# Side-chain swaps in a nanobody against HPr

The target is the phosphocarrier protein HPr from Bacillales.

Target sequence: MKEQSVIVQLESGLHARPASEFVSAAQRFSSKISLQVGDKTVDGKSILGILSLAVAKGTQVVVQADGQDEEEAVRALTSILASAQ

Starting nanobody, numbered sequentially along the chain: QVQLQQSGGGLVQAGGSLRLSCAASGRTAGFLIAGWFRQAPGKEREFVGGINLIVGSTTYADSVRGRFTISRDDAKATVYLQMNSLKPEDTAVYYCATGYIYDISPEPEKYDIWGQGTQVTVSS

The two are predicted to dock like this:
């Protein structure tokens, strides 16, 4: 398992379109993907799970991946969250 | 392990066209971007253009804008570079690259996996 903490730089956080793009990227990996904010942990491949976290710019998120492509997944998904969009 | 297999290329007269292909093989990877680079003898590798594989947006270097087009076939895990109106200065070894970053980058070090290269030669 691999995990990495990141501060969200997306101007609108993880809502609507950014959430959809994140889920699309996460689904391309074979690893199990999880996002953790505080005590809440959700499936990173679930749009409803992602939206339930109500992630805003500046939120600290832990991206977790477990599988054969776990290192690539963590790097890719944290790259999306750290994007200055 | 993912590998990139390039095909296409060759010798063409100025004004001609070529299409390069870059096919991913091996375990399905979650690449977020693909890029095309080229290197002429005695020069540094330069960015040609790239595509974001999630949303399909493209970016091109000024020297090729309007002449080159990047496209993809997701079912074949393949990215293409269509080169039109070729000029002798387009002569180079062309490389495709893929990566796990979200934003298309002109910097080669941002890409994770590289194709073997294909020669394109444009005669006057």
């Amino acid at each position: 398992m691999k995990e990495q903490s990141v501060i969200v730089q997306l101007e609108s956080g993880l809502h609507a379109r950014p959430a959809s793009e994140f889920v699309s990227a996460a689904q391309r990996f074979s690893s199990k993907i999880s996002l953790q904010v505080g005590d809440k942990t959700v499936d990173g491949k679930s749009i409803l799970g992602i939206l339930s976290l109500a992630v805003a710019k500046g939120t600290q998120v832990v991206v977790q991946a477990d599988g054969q492509d776990e290192e690539e997944a963590v790097r890719a998904l944290t790259s999306i969250l750290a994007s200055a969009q | 392990q993912v590998q990139l297999q390039q095909s296409g290329g060759g010798l063409v007269q100025a004004g001609g066209s070529l299409r390069l292909s870059c096919a991913a093989s091996g375990r399905t990877a979650g690449f977020l971007i693909a890029g095309w680079f080229r290197q002429a003898p005695g020069k540094e590798r330069e960015f040609v253009g790239g595509i974001n594989l999630i949303v399909g947006s493209t970016t091109y270097a000024d020297s090729v804008r309007g002449r080159f087009t990047i496209s993809r076939d997701d079912a074949k895990a393949t990215v293409y570079l269509q080169m039109n109106s070729l000029k002798p200065e387009d002569t180079a070894v062309y490389y495709c690259a893929t990566g796990y970053i979200y934003d298309i980058s002109p910097e080669p070090e941002k890409y994770d996996i590289w194709g073997q290269g294909t020669q394109v030669t444009v005669s006057s």

All structures and binding effects described here are computed predictions, and none has been measured.

## R27T + Y100D

This candidate is predicted to be strongly deleterious, and the starting design remains the current lead. In that design, Arg27 of CDR1 hydrogen-bonds to the target's Gln68, while Tyr100 of CDR3 rests against its Phe29, Glu72 and Ala76. The candidate has no reliable pose. Trading a broad ring for a small acid near the target's Glu72 may be costly, but the two swaps cannot be separated.

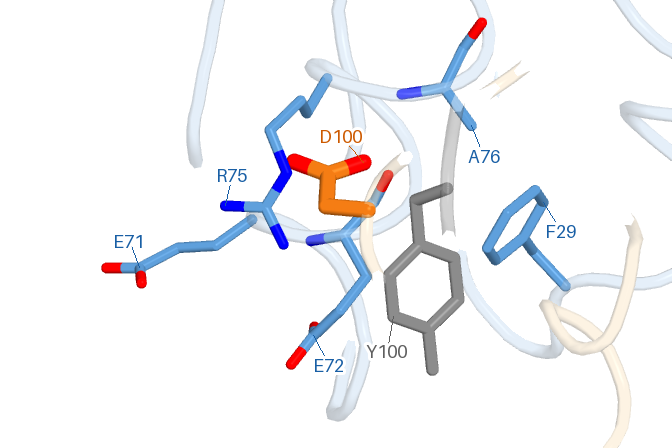
Y100D, laid onto the earlier pose near the target's Phe29, Glu72, Arg75 and Ala76, with the old side chain gray, the new one orange and target residues blue. Here and below, any dashes link polar atoms that lie close in one sampled model; the discussion ignores those that don't recur across predictions.

## L53P + D112E

The pair is predicted to be neutral and is not kept. Leu53 of CDR2 only grazes the target's Arg28, and proline makes no lasting contact. In CDR3, glutamate preserves the salt bridge from Asp112 to the target's Arg75. The longer acid seems tolerated, although the binder adopts a different pose.

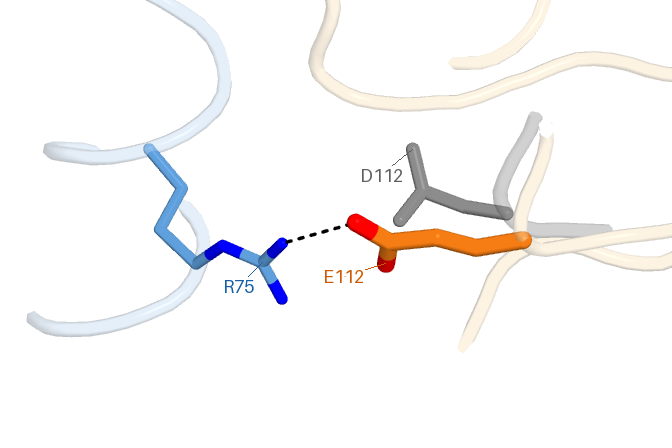
D112E and the target's Arg75, with the old binder laid onto the new pose.

## Y102R

A large predicted loss follows this swap. Tyr102 in CDR3 hydrogen-bonds to the target's Glu21, lies against Ile80 and bonds through its backbone to Ser79. Arginine could in principle pair with that glutamate, yet no dependable pose emerges. The site probably needs a rigid ring that combines nonpolar packing with a hydrogen bond.

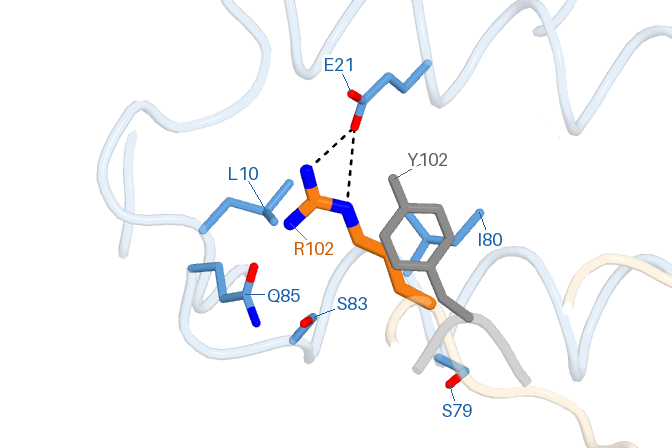
Y102R among the target's Glu21, Ser79, Ile80 and Ser83.

## Y100R + E107R

The modelled interaction gets stronger, and this candidate becomes the current lead. Arg100 replaces the tyrosine's contacts with packing against the target's Arg75, despite their like charges. Position 107 in CDR3 has no steady target contact before or after.

Elsewhere, the binder's Arg27 gains a salt bridge to the target's Glu72, and its Ala29 packs against the target's Phe29 and makes a backbone hydrogen bond to Arg28. The binder's Leu32 loses the target's Ile80, and Asp112 loses its salt bridge. Better seating of CDR1 may outweigh these costs, but neither swap can be credited alone.

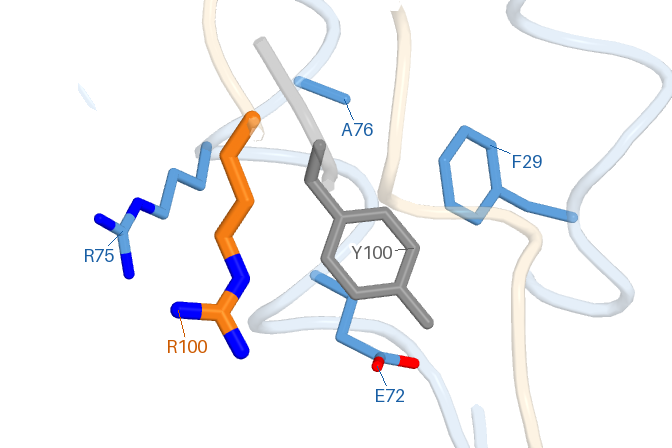
Y100R beside the target's Phe29, Glu72, Arg75 and Ala76.

## L32P + R100G

Together these swaps are predicted to be strongly deleterious, leaving no credible pose. In the current lead, Leu32 of CDR1 sits on the target's Ala76 and Arg100 lies along its Arg75. Glycine removes a side chain entirely, while proline restricts the backbone. Either could disrupt the fit.

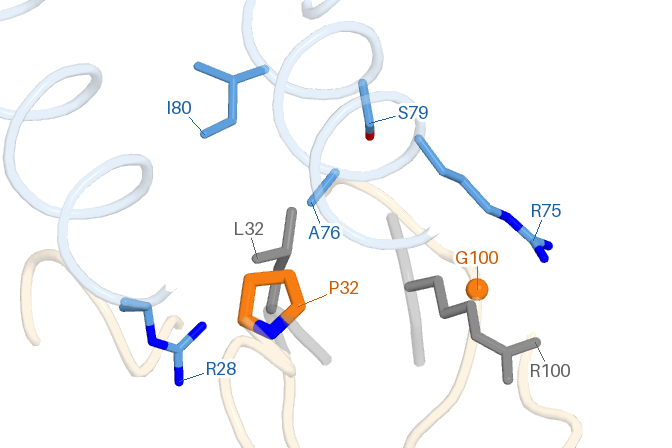
L32P + R100G, laid onto the earlier pose near the target's Arg28, Arg75, Ala76 and Ile80.

## L32S

This single swap also brings a large predicted loss, with no well-defined pose. A small, polar serine is a poor substitute for leucine over the methyl group of the target's Ala76. With nothing else changed, the result suggests that nonpolar bulk at binder position 32 helps anchor the complex.

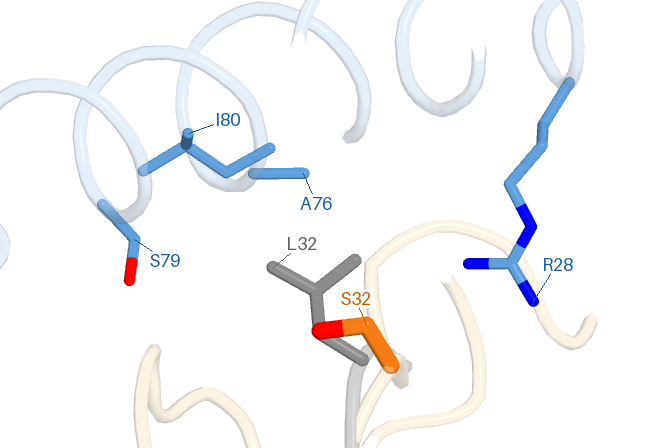
L32S, laid onto the earlier pose near the target's Arg28, Ala76 and Ile80.

## V55S

The swap is predicted to be beneficial and joins the current lead. Val55 in CDR2 packs against the target's Glu21, whereas Ser55 makes a backbone hydrogen bond to its Arg17. The binder's Arg100 also gains a salt bridge to the target's Glu72. A small, polar residue plausibly suits this charged edge better than a branched hydrocarbon.

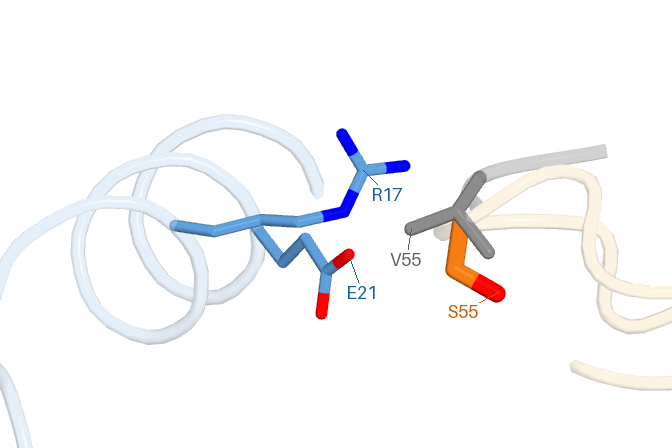
V55S near the target's Arg17 and Glu21.

## L53Y + D103E

The modelled interaction gets much weaker. Tyr53, like leucine, only brushes the target's Arg28. Asp103 in CDR3 hydrogen-bonds to the target's Ser83 and Gln85; glutamate keeps Ser83 but exchanges Gln85 for the backbone of Ala84. The binder also loses the bond from Ala29 to the target's Arg28 and the bridge from Arg100 to Glu72. The longer acid may shift the binder, though the tyrosine could contribute.

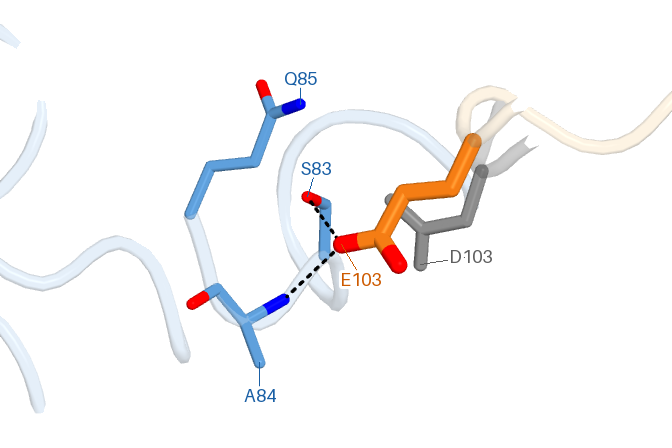
D103E beside the target's Ser83, Ala84 and Gln85.

## A29S

A predicted loss leaves the current lead in place. Like alanine, serine at this CDR1 position packs against the target's Arg28 and Phe29 and keeps the backbone bond to Arg28. The binder's Asp103 even gains packing on the target's Ser83. The contacts do not explain the loss, though partly burying a hydroxyl could carry a cost.

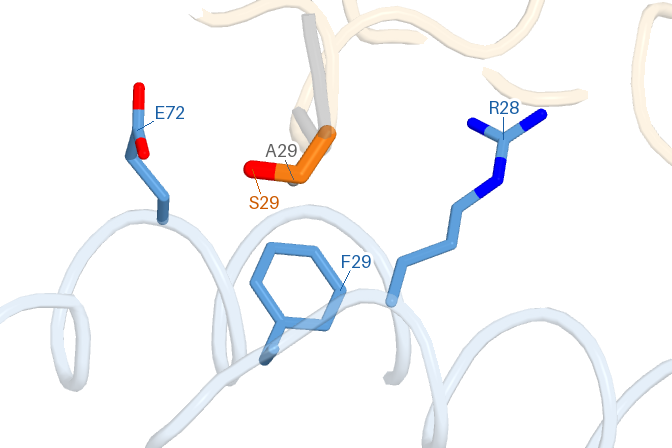
A29S near the target's Arg28, Phe29 and Glu72.

## F31Y + R100Y

This pair yields a predicted gain, and both swaps enter the current lead. Position 31 in CDR1 keeps its backbone hydrogen bond to the target's Arg28. The restored Tyr100 gives up arginine's salt bridge but hydrogen-bonds to the target's Glu72 and packs against Glu72, Arg75 and Ala76, probably with less repulsion from Arg75.

The binder's Leu32 regains the target's Ile80, and Asp103 adds packing on Ser83 and a bond to the Ala84 backbone, while Tyr102 loses its backbone bond to Ser79. Since tyrosine at 100 was also present at the start, its value may depend on the other swaps.

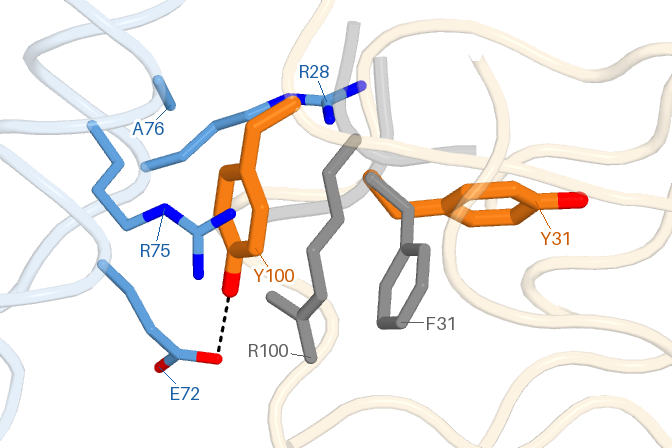
F31Y + R100Y with the target's Arg28, Glu72, Arg75 and Ala76.

## Y31F + D112N

The candidate is predicted to be deleterious. Phe31 retains the backbone bond to the target's Arg28, but uncharged Asn112 cannot maintain the salt bridge that Asp112 again makes with Arg75 in the current lead. The binder's Leu32 slips off the target's Ile80, and Tyr100 loses packing on Glu72 and Ala76, although Tyr102 recovers its bond to Ser79. The missing charge is a plausible cause, but the missing hydroxyl at 31 may also matter.

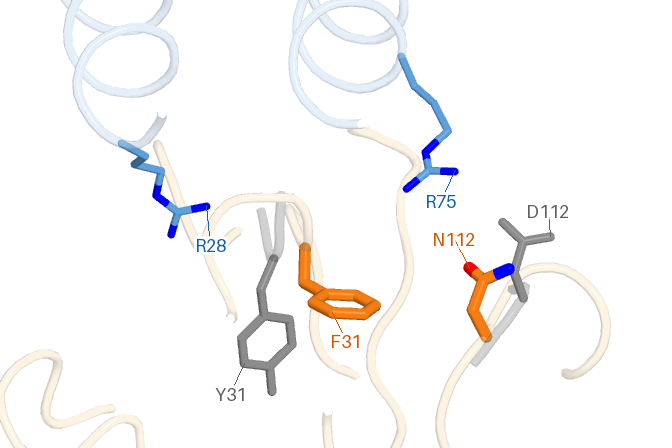
Y31F + D112N with the target's Arg28 and Arg75.

## T28W

With this CDR1 swap, the modelled interaction weakens sharply. Threonine and tryptophan alike make only glancing contact with the target's Arg28. Farther away, the binder's Tyr102 gains its bond to the target's Ser79 but leaves Gln85, and Asp103 loses the Ala84 backbone. The local contacts offer no explanation; the large ring may disturb the loop's shape.

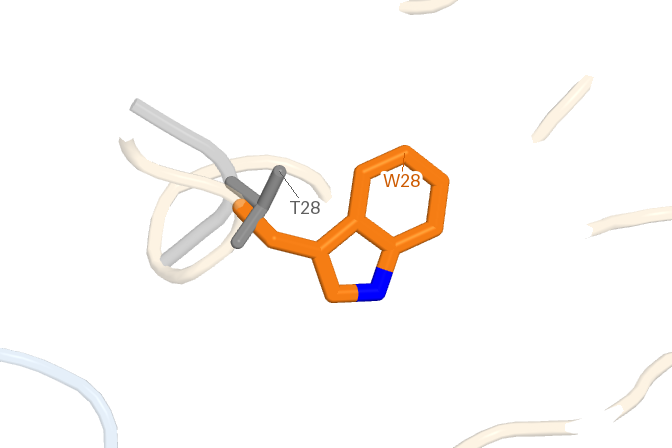
T28W, with no target residue close enough to be drawn.

## A29Y + I54W

These swaps are predicted to be strongly deleterious, and no trustworthy pose is found. The binder's Ala29 normally fits against the target's Arg28 and Phe29, while Ile54 of CDR2 rests on its Glu21, Ala25 and Arg28. Large rings may overcrowd either site.

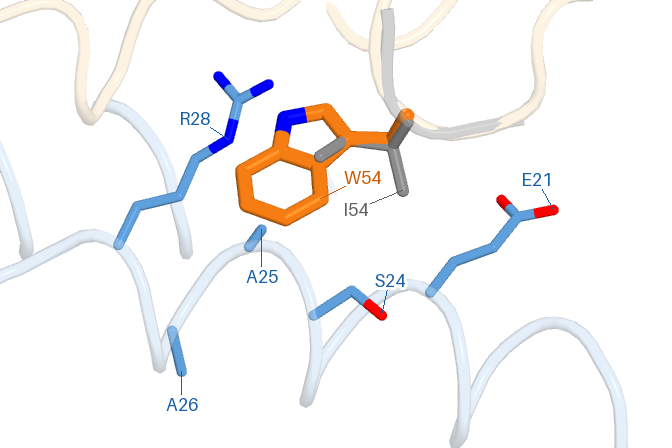
I54W, laid onto the earlier pose near the target's Glu21, Ser24, Ala25 and Arg28.

## L32V

Even this conservative swap produces a large predicted loss. Leu32 spans the target's Arg28, Ala76 and Ile80, but valine reaches only Arg28. The binder's Ile54 also loses the target's Arg28, and Asp103 loses its packing on Ser83 and its bond to Ala84. Taken with the serine result, this suggests that the position needs leucine's reach as well as its nonpolar character.

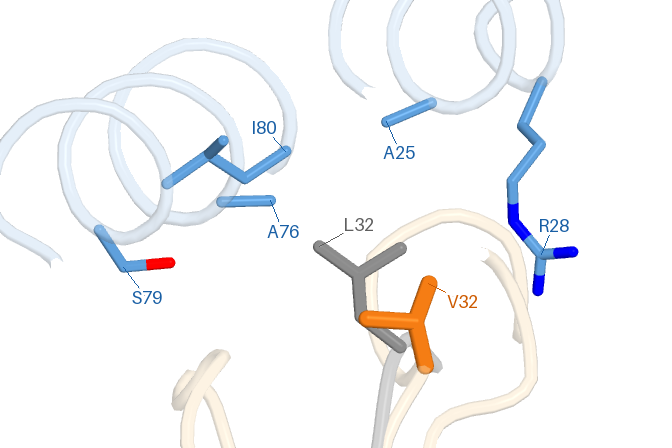
L32V among the target's Arg28, Ala76 and Ile80.

## G30A + Y31L

Predicted binding falls steeply with this CDR1 pair. Gly30 lightly touches the target's Phe29 and Ala76, whereas alanine packs against Phe29 and Glu72. Leu31 lacks the backbone bond that Tyr31 makes to the target's Arg28. The binder's Tyr100 loses the target's Ala76 and Asp103 loosens from Ser83 and Ala84, while Tyr102 regains Ser79. Losing a backbone bond suggests that the loop has moved, and either swap could be responsible.

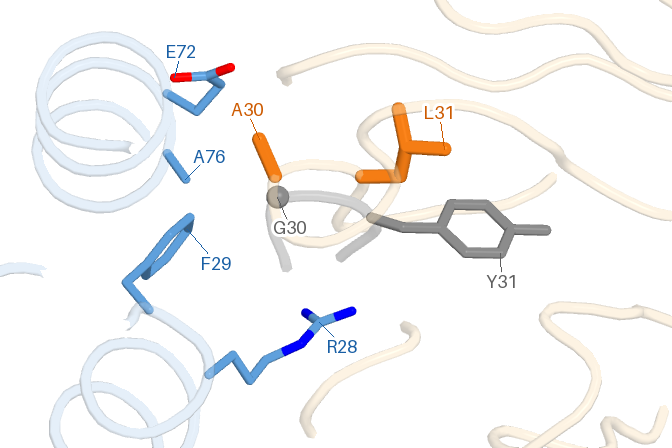
G30A + Y31L beside the target's Arg28, Phe29, Glu72 and Ala76.

## D103W

The swap is predicted to be highly deleterious. Asp103 hydrogen-bonds to the target's Ser83, Gln85 and Ala84 backbone. Tryptophan instead packs against the target's Leu10 and Ser83 and bonds to the Ser79 backbone. The binder's Thr28 and Tyr102 gain backbone bonds, but Leu32 leaves the target's Ala76 and Ile80, and Ile54 leaves Arg28. The ring appears to win new contacts at the expense of the central packing.

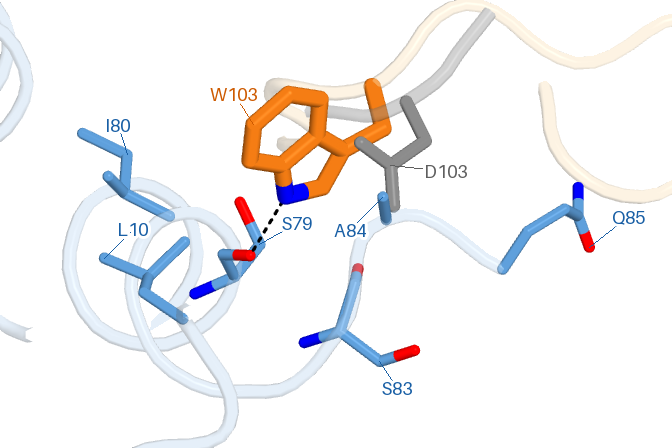
D103W near the target's Leu10, Ser79, Ser83, Ala84 and Gln85.

## G30F + I54V

The modelled interaction becomes far weaker. Phe30 skims the target's Arg28 instead of Phe29 and Ala76, and the shorter Val54 keeps Glu21 and Ala25 but misses Arg28. The binder's Leu32 gains the target's Ala25 and Tyr102 regains Ser79, but Tyr102 and Asp103 both lose Ser83. Reduced reach at 54, the loss of glycine's flexibility at 30, or both may be involved.

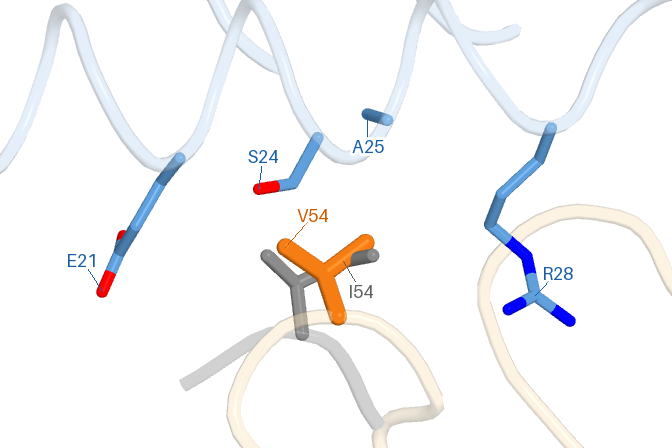
I54V against the target's Glu21, Ser24, Ala25 and Arg28.

## S55I + D103P

The pair gives a large predicted loss. Ser55 now only grazes the target's Glu21; isoleucine packs against it, while neighboring Ile54 loses Glu21 and Arg28. Pro103 has no polar side chain and merely brushes the target's Ser83 and Gln85. The binder's Leu32 gains the target's Ala25, and Tyr102 shifts from Ser83 to Ser79. Both swaps replace polar groups at polar sites, so each may contribute.

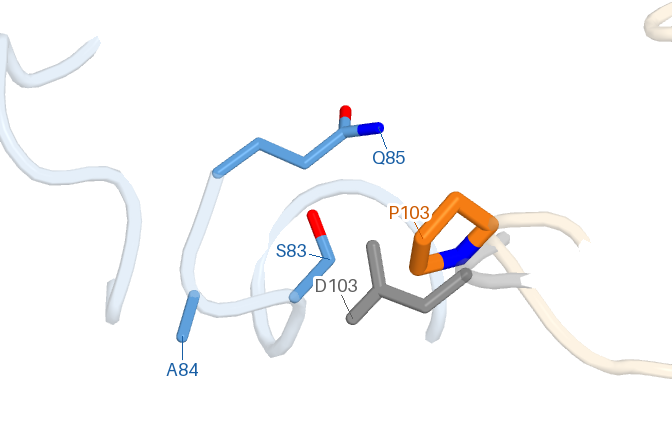
D103P beside the target's Ser83, Ala84 and Gln85.

## L53H + I54Q

This CDR2 candidate is predicted to be severely deleterious and has no convincing pose. Leu53 hardly meets the target, whereas Ile54 covers its Ala25 and lies against Glu21 and Arg28. A polar glutamine at 54 is therefore the likelier problem, although the histidine is not tested alone.

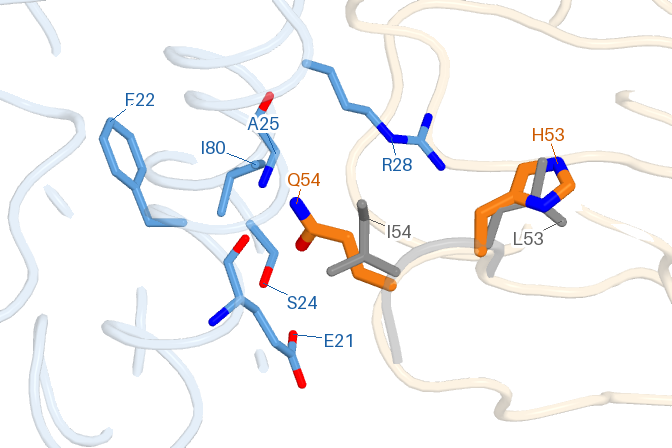
L53H + I54Q, laid onto the earlier pose near the target's Glu21, Ser24, Ala25 and Arg28.

## The resulting design and what HPr asks of a binder

The best design overall comes from the F31Y + R100Y candidate and differs from the start by F31Y + V55S + E107R. Its predicted binding is far stronger, and its interface is modelled with confidence.

Final sequence: QVQLQQSGGGLVQAGGSLRLSCAASGRTAGYLIAGWFRQAPGKEREFVGGINLISGSTTYADSVRGRFTISRDDAKATVYLQMNSLKPEDTAVYYCATGYIYDISPRPEKYDIWGQGTQVTVSS

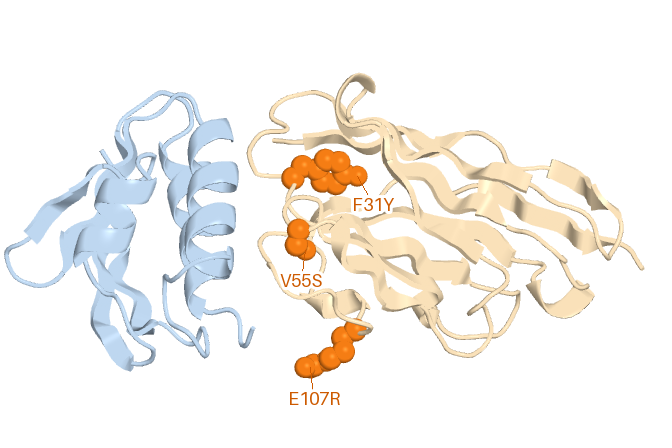
The whole final complex, with the target pale blue, the binder pale orange and side chains that differ from the start as orange spheres.

The predictions favor a closely fitted nonpolar center on HPr's helices. Binder position 32 needs leucine's reach to the target's Arg28, Ala76 and Ile80. Isoleucine suits 54, over the target's Ala25, though its replacements all come in pairs. Small residues suit 29 and 30, beside the target's Phe29.

Around this center, the predictions favor tyrosines: at 102, bonding to the target's Glu21 and covering Ile80; at 100, bonding to Glu72, although arginine is also workable; and, less certainly, at 31, whose backbone holds Arg28. At the rim, they favor a short acid at 103 for the target's Ser83, Ala84 and Gln85, and serine at 55. Arg27 and Asp112 complement the target's Glu72 and Arg75, though neither is tested alone.

The changes to avoid, on these predictions, are shortening Leu32, adding a hydroxyl at 29, replacing Tyr102 with arginine, and placing tryptophan at 28 or 103, where added bulk appears to unsettle contacts elsewhere.